# Fitting a nanobody to ribosome-binding factor A

How does a binder grip a surface that mixes charged side chains, greasy patches and loop backbone? Buried polar groups need partners to replace water, while nonpolar groups need a close fit. That is the problem at this site on ribosome-binding factor A from the Parcubacteria group. The structures and outcomes here are all model predictions, so experiments could show different binding effects.

Target sequence: MSKVEQFNELLHRELAVAINRELELPEVFLTISYVSCTPDLQQAKVAVSVWPDKMAGTALKKLKASSGRIVSGIIKKTRLRKVPRLLWEFDSTEKKAADLEEVFLKIDSEGDNNGHVF

Starting nanobody: DVQLQESGGGLVQAGGSLRLSCAASGSVSRFFSMGWWRQAPGKEREFVARIYRNGKIYLADSVKGRFTISIDSAENTLALQMNRLKPEDTAVYYCFAGSYGLYWGQGTQVTVSS

Predicted complex (target, then binder):
């Protein structure tokens, strides 16, 4: 695993923890789809998925406003001296929304409680 | 991986109480938050309550003062205590847990008769 790939995995885990600790959106489900750092580790694209879709804009605004607290939380928890500049973006909302709805429909129609890992 | 199973639903008269439980197959301490959503017939699934790992609790306005959410780490369960139930509370109640992924239970029916 490359140095960048290892950092992407670390940042993904630490962002998930920091977001849930610092950003409180009780009516919204927000998950991190992927993290992609630049090779120089100065910037990181963070793709997020939001449910329900109608809350995506509100969630992004709160996420951007909370970015400083999120980064501070990562620094306090880890020994990282520098966290890349975070570039927040949505995952494809129409495709992601359809995927989530399909999972719910399969659970209902089959009566199968098999948790979906988003 | 993680499985959630709701229990405690049923039929109750208006003004009554029910306690819902949600058992998790893994430790509840690993989740960033847990909560309850509900879906009444012909309506979209709506937020009821959520508790975060830091202990913060959020309740929908329609249930504030009547419902209480809690985690029992020793029994590894999420609970929803529902008091002063109204016919409007009739719905299927779903347990939710969030970590790196999102996990839902199958739901438990709560029916409040007048």

Numbering runs sequentially along each chain, without an antibody scheme. The nanobody, our binder, meets the site with its variable loops (CDR1, CDR2 and CDR3) and its framework. Every replacement is in the binder, and the starting design is the first running best.

## Trial 1: K to N at position 56

K56, in CDR2, lies against target E24 and forms a salt bridge with it. What does a shorter, neutral side chain do?

Prediction: The modelled interaction gets stronger, and this becomes the running best. N56 hydrogen-bonds to E24, perhaps at less cost in flexibility than lysine. Binder R45 also gains a salt bridge with target D108.

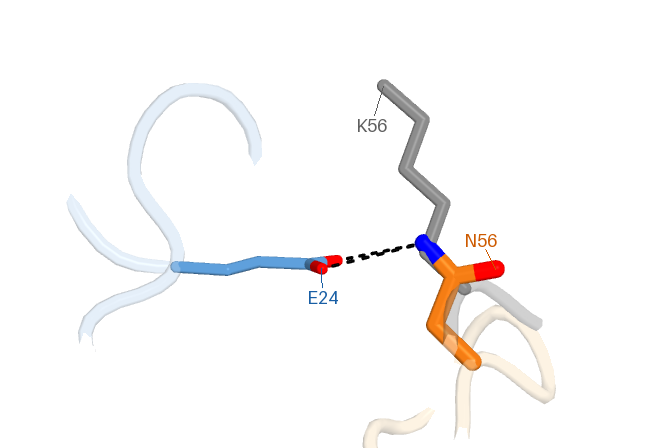
K to N at position 56 beside target E24, with the old side chain gray, the new one orange and the target blue. In every panel, a dashed line is a polar contact in that particular model; some don't hold up in repeat predictions, and the text doesn't count them.

## Trial 2: V to W at position 28, R to E at position 53, L to K at position 102

Binder V28 (CDR1) and R53 (CDR2) have no lasting target contacts, while L102 (CDR3) rests on target F29 and T31. How does the trio fare?

Prediction: The modelled interaction strengthens, and all three are carried forward. E53 only grazes target R21, and W28 and K102 find no stable partner. In a shifted pose, binder S99 hydrogen-bonds to target N20, and Y100 leaves target R13 for L30 and T31. No single replacement can be credited.

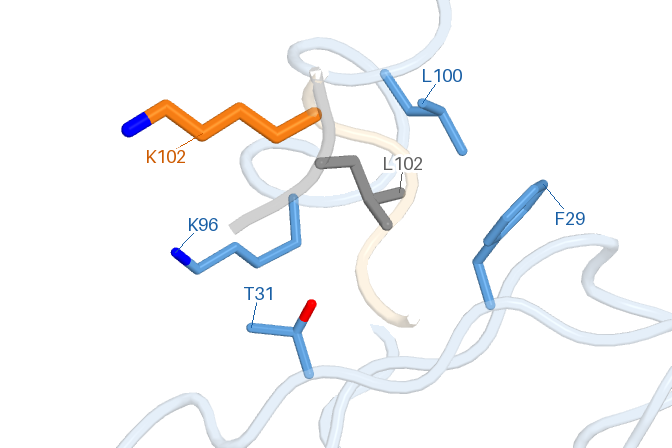
L to K at position 102, with target F29 and T31.

## Trial 3: Y to D at position 100

The ring of Y100, in CDR3, now covers target L30 and T31. What happens with a small acid there?

Prediction: The modelled interaction gets weaker, so Y100 stays. The pose moves, and D100 merely brushes target V17. Aspartate probably lacks the nonpolar surface this spot needs.

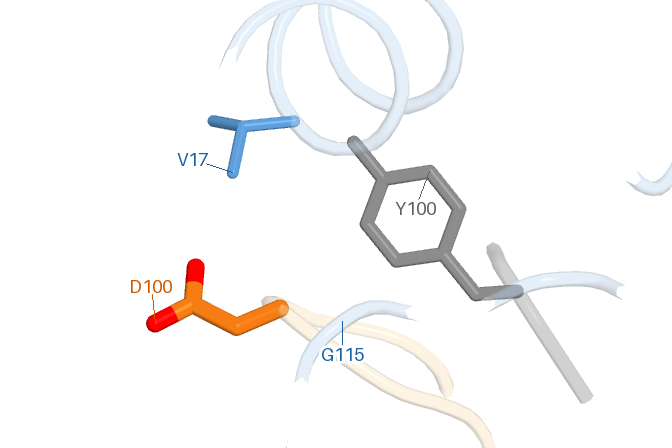
Y to D at position 100 with target V17, the old binder overlaid on the new pose.

## Trial 4: R to Y at position 50, Y to F at position 58

In CDR2, R50 hydrogen-bonds to the backbone of target L25, P26 and V28 and touches P26 and F29. Y58 hydrogen-bonds to target E24 and leans on E24 and P26. What follows from both replacements?

Prediction: The modelled interaction becomes much weaker, and the running best stands. In an altered pose, Y50 touches only P26, while F58 retains its packing. Both positions lose their hydrogen bonds, a likely cause.

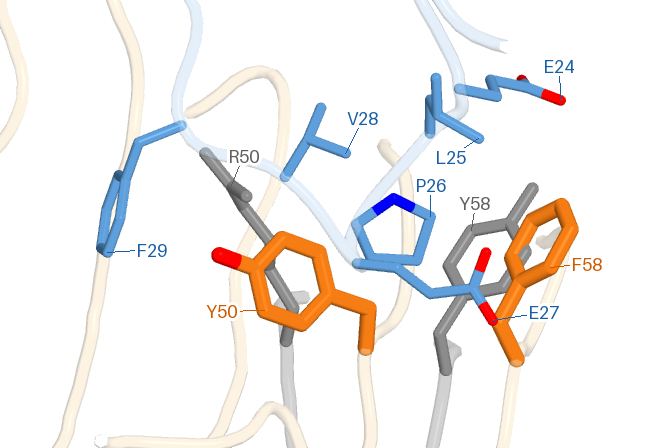
R to Y at position 50 and Y to F at position 58, along target E24 to F29.

## Trial 5: Y to R at position 58, S to T at position 99

Y58 holds target E24 and P26. S99, in CDR3, hydrogen-bonds to target N20 and pairs backbone to backbone with target L30. How do arginine and threonine compare?

Prediction: Neither is kept, as the modelled interaction weakens greatly and no reliable pose emerges. Losing the ring or crowding CDR3 with a methyl group could be responsible.

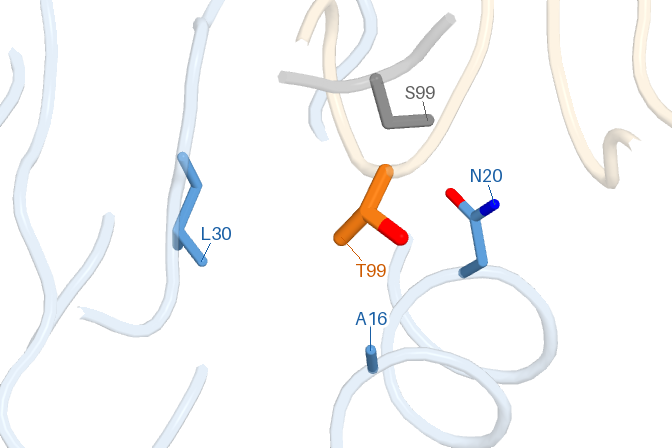
S to T at position 99, with target A16, N20 and L30.

## Trial 6: G to H at position 98

G98, in CDR3, scarcely reaches target F29. What does adding a side chain do?

Prediction: A stronger modelled interaction makes this the running best. As the pose adjusts, H98 packs against F29 and hydrogen-bonds to target N20 and the L30 backbone, while binder S99 gives up its N20 bond. A compact, polar ring seems to suit this mixed patch.

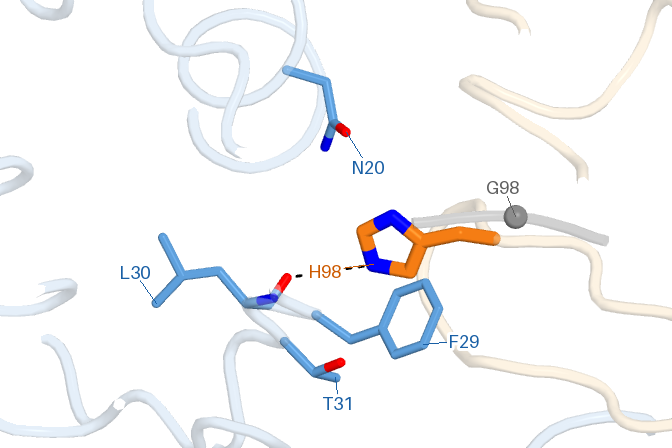
G to H at position 98, with target N20, F29, L30 and T31.

## Trial 7: F to Y at position 96

F96, in CDR3, sits against target F29. What is the effect of an added hydroxyl?

Prediction: The modelled interaction weakens, and F96 remains. Y96 still meets F29, so the contacts do not explain the loss. The hydroxyl may be buried without a partner.

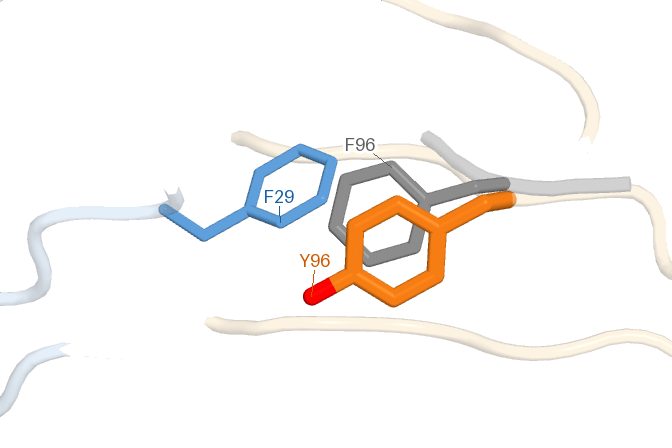
F to Y at position 96, beside target F29.

## Trial 8: R to M at position 50

R50 bonds to the backbone of the target's L25 to V28 loop and touches P26 and F29. How does a long, uncharged side chain compare?

Prediction: The modelled interaction is far weaker, with no dependable pose, and R50 is retained. Methionine cannot donate side-chain hydrogen bonds, so the loop's carbonyls probably go unpaired.

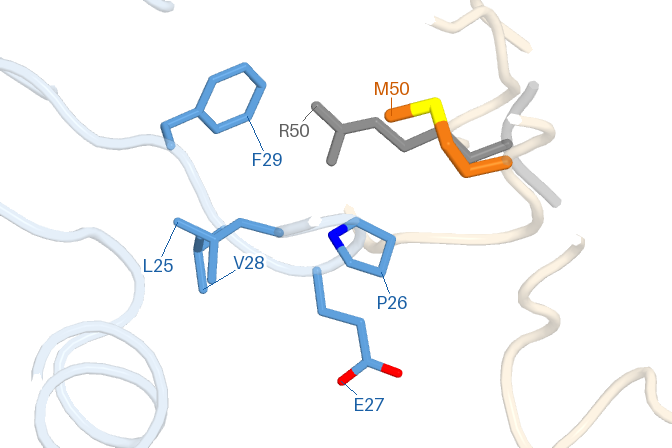
R to M at position 50, with target L25 to F29.

## Trial 9: R to Y at position 50

R50 makes the same loop contacts. What does tyrosine do as the only replacement?

Prediction: Again the modelled interaction gets much weaker, the pose is uncertain and the running best holds. One hydroxyl on a rigid ring apparently cannot match arginine's fan of hydrogen-bond donors.

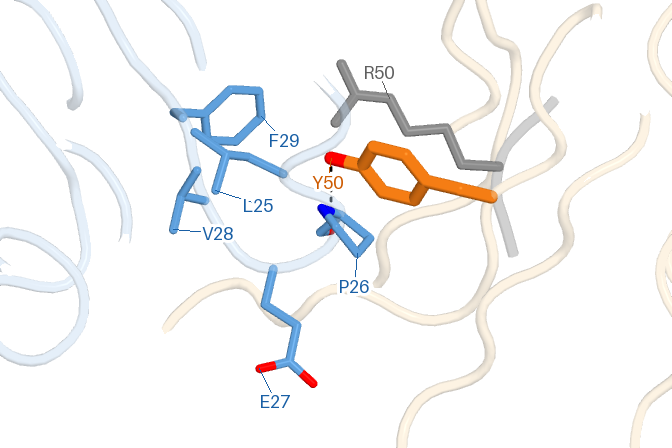
R to Y at position 50, with target L25 to F29.

## Trial 10: K to N at position 102

In the running best, K102 forms a salt bridge with target E94. What happens without its charge?

Prediction: The modelled interaction is about the same, and K102 stays. The pose shifts and N102 touches target F29, but binder H98 loses F29 and its bond to the target L30 backbone. The salt bridge appears dispensable.

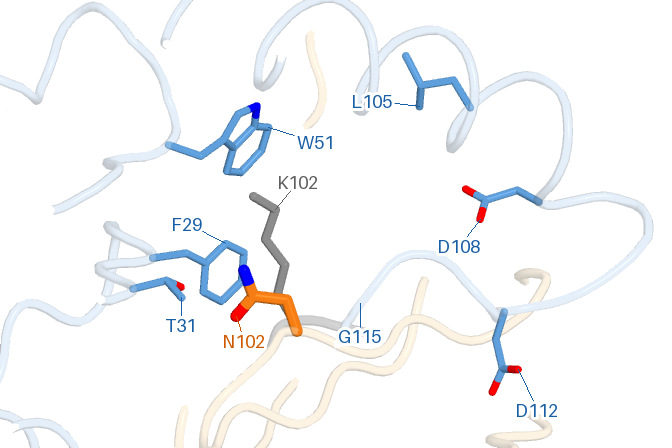
K to N at position 102, with target F29, T31 and W51.

## Trial 11: Y to G at position 58, Y to K at position 103

Y58 engages target E24 and P26, whereas Y103, in CDR3, has no consistent partner. How does this pair fare?

Prediction: The modelled interaction weakens sharply, and both are dropped. G58 hardly reaches P26, and K103 makes no lasting contact. The pose moves, and binder Y52 and N54 also lose E24, suggesting that Y58 supports a wider network, though position 103 may contribute.

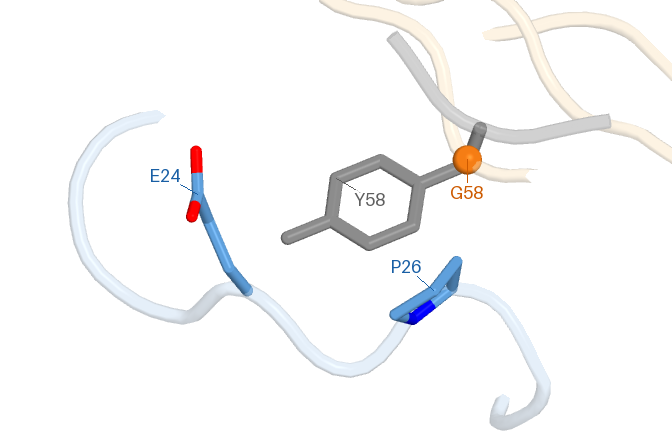
Y to G at position 58, with target E24 and P26.

## Trial 12: Y to R at position 52, Y to N at position 58, F to R at position 96

Y52, in CDR2, lies on target E24 and hydrogen-bonds to the L25 backbone. Y58 contacts target E24 and P26, and F96 meets target F29. What do three polar side chains do here?

Prediction: With a far weaker modelled interaction and no trustworthy pose, the running best is unchanged. Removing three rings probably costs too much packing, but their shares cannot be separated.

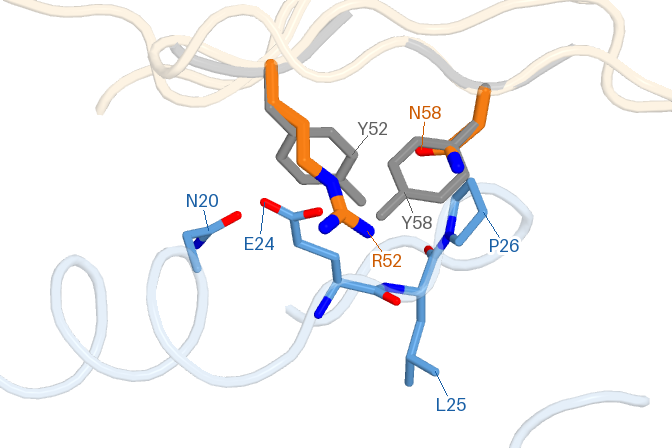
Y to R at position 52 and Y to N at position 58, overlaid on the earlier pose near target E24, L25 and P26.

## Trial 13: Y to W at position 52, H to W at position 98

Y52 contacts target E24 and L25, while H98 links target N20, F29 and L30. How do larger rings compare?

Prediction: The modelled interaction gets much weaker, so neither is adopted. W52 lies along target E24 to P26 and bonds to the N20 backbone instead of L25. W98 touches target A16 and N20 but lacks histidine's hydrogen bonds. The added bulk may misplace the polar groups.

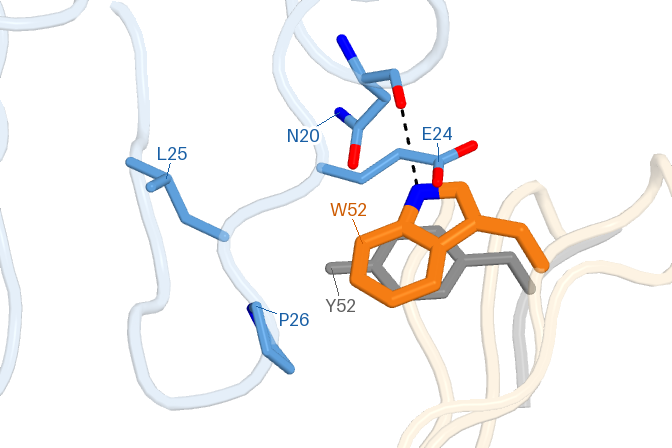
Y to W at position 52, with target N20, E24, L25 and P26.

## Trial 14: F to H at position 32, R to A at position 50, Y to W at position 58

F32, in CDR1, covers A16, V17 and N20 on a target helix. R50 and Y58 hold the target's E24 to V28 loop. What is the combined effect?

Prediction: A greatly weakened modelled interaction, without a credible pose, leaves the running best in place. Given trials 8 and 9, losing R50 could suffice, so little is learned about the other two.

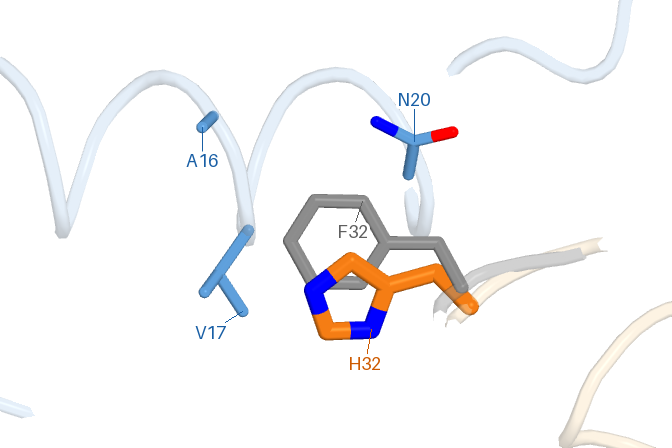
F to H at position 32, overlaid on the earlier pose near target A16, V17 and N20.

## Trial 15: F to D at position 96, K to R at position 102

F96 rests on target F29, and K102 pairs with target E94. What do an acid and a different base do?

Prediction: The modelled interaction becomes far weaker, and both are discarded. In a changed pose, R102 reaches F29, D96 has no steady contact, and binder R50 loses its bond to the target L25 backbone. An acid facing F29 is the likelier culprit, though it is not tested alone.

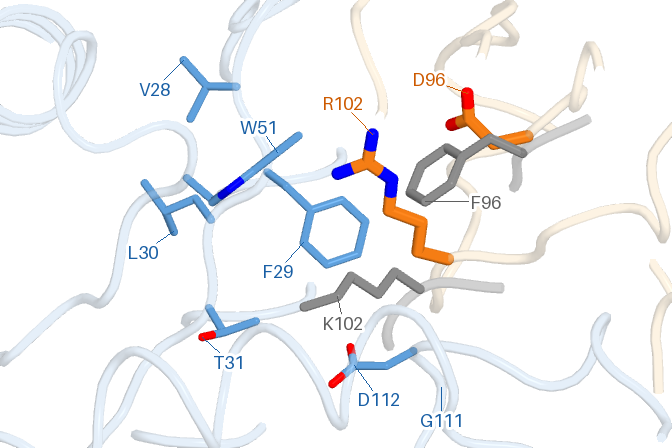
F to D at position 96 and K to R at position 102, with target F29, T31 and W51.

## Trial 16: Y to L at position 52, Y to R at position 103

Y52 touches target E24 and bonds to the L25 backbone, while Y103 has no regular target contact. How do leucine and arginine fare?

Prediction: The running best stays, because the modelled interaction is much weaker and the pose is unresolved. Leucine's lack of a hydrogen-bonding group may matter, as may an effect of position 103 on CDR3's shape.

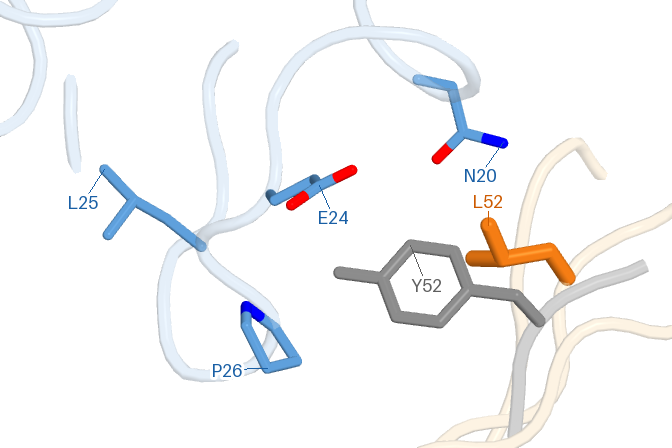
Y to L at position 52, with target N20, E24, L25 and P26.

## Trial 17: W to V at position 28, K to L at position 102

Binder W28 has no lasting target contact, and K102 pairs with target E94. What happens when both return to their starting residues?

Prediction: The modelled interaction gets stronger, and both are kept. Binder V28 stays clear of the target, while L102 packs against target F29, a plausible nonpolar gain. The shifted pose brings binder R30 onto target V17, but also near the like charges of target R21 and K77. Neither replacement is isolated.

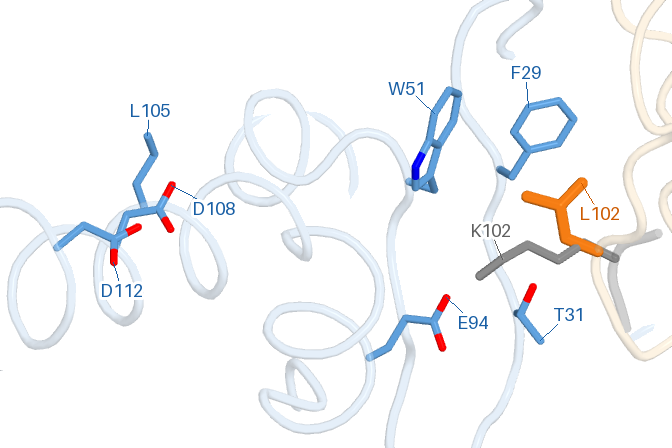
K to L at position 102, with target F29, T31 and E94.

## The overall best

Trial 17 gives the best design, with a confidently modelled interface and a far stronger predicted interaction than the start. It retains R to E at position 53, K to N at position 56 and G to H at position 98.

Final nanobody: DVQLQESGGGLVQAGGSLRLSCAASGSVSRFFSMGWWRQAPGKEREFVARIYENGNIYLADSVKGRFTISIDSAENTLALQMNRLKPEDTAVYYCFAHSYGLYWGQGTQVTVSS

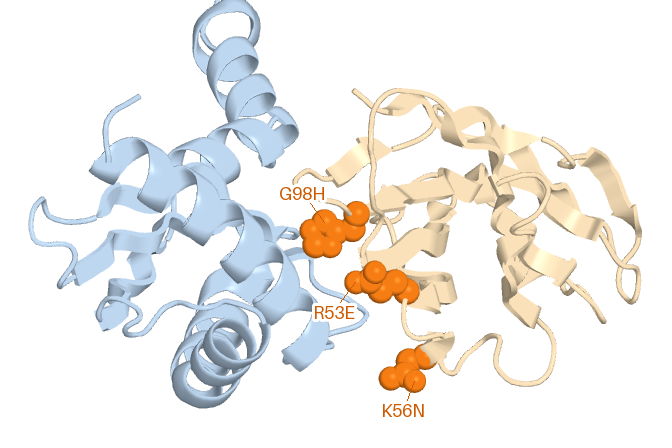
The final complex, with the target pale blue, the binder pale orange and side chains that differ from the start as orange spheres.

## What this target wants from a binder

At the target's E24 to V28 loop, the predictions favor well-placed hydrogen-bond donors. The clearest case is binder R50, whose arginine reaches the loop's backbone. Binder Y52, N54, N56 and Y58 surround target E24, where neutral asparagine does better than lysine at position 56. The two tyrosines look worth keeping, although they are only replaced in combinations.

Around target F29, the predictions favor nonpolar cover from binder F96 and probably L102, supported by framework W37 and W104. Beside it, the compact, polar ring of binder H98 links target N20, L30 and T31. Binder F32 and Y100 supply aromatic surface for the target helix around A16.

The predictions argue against removing R50, adding a hydroxyl at position 96 or putting a small acid at position 100. Less certainly, they disfavor charge at position 96 and tryptophan at positions 52 and 98 together.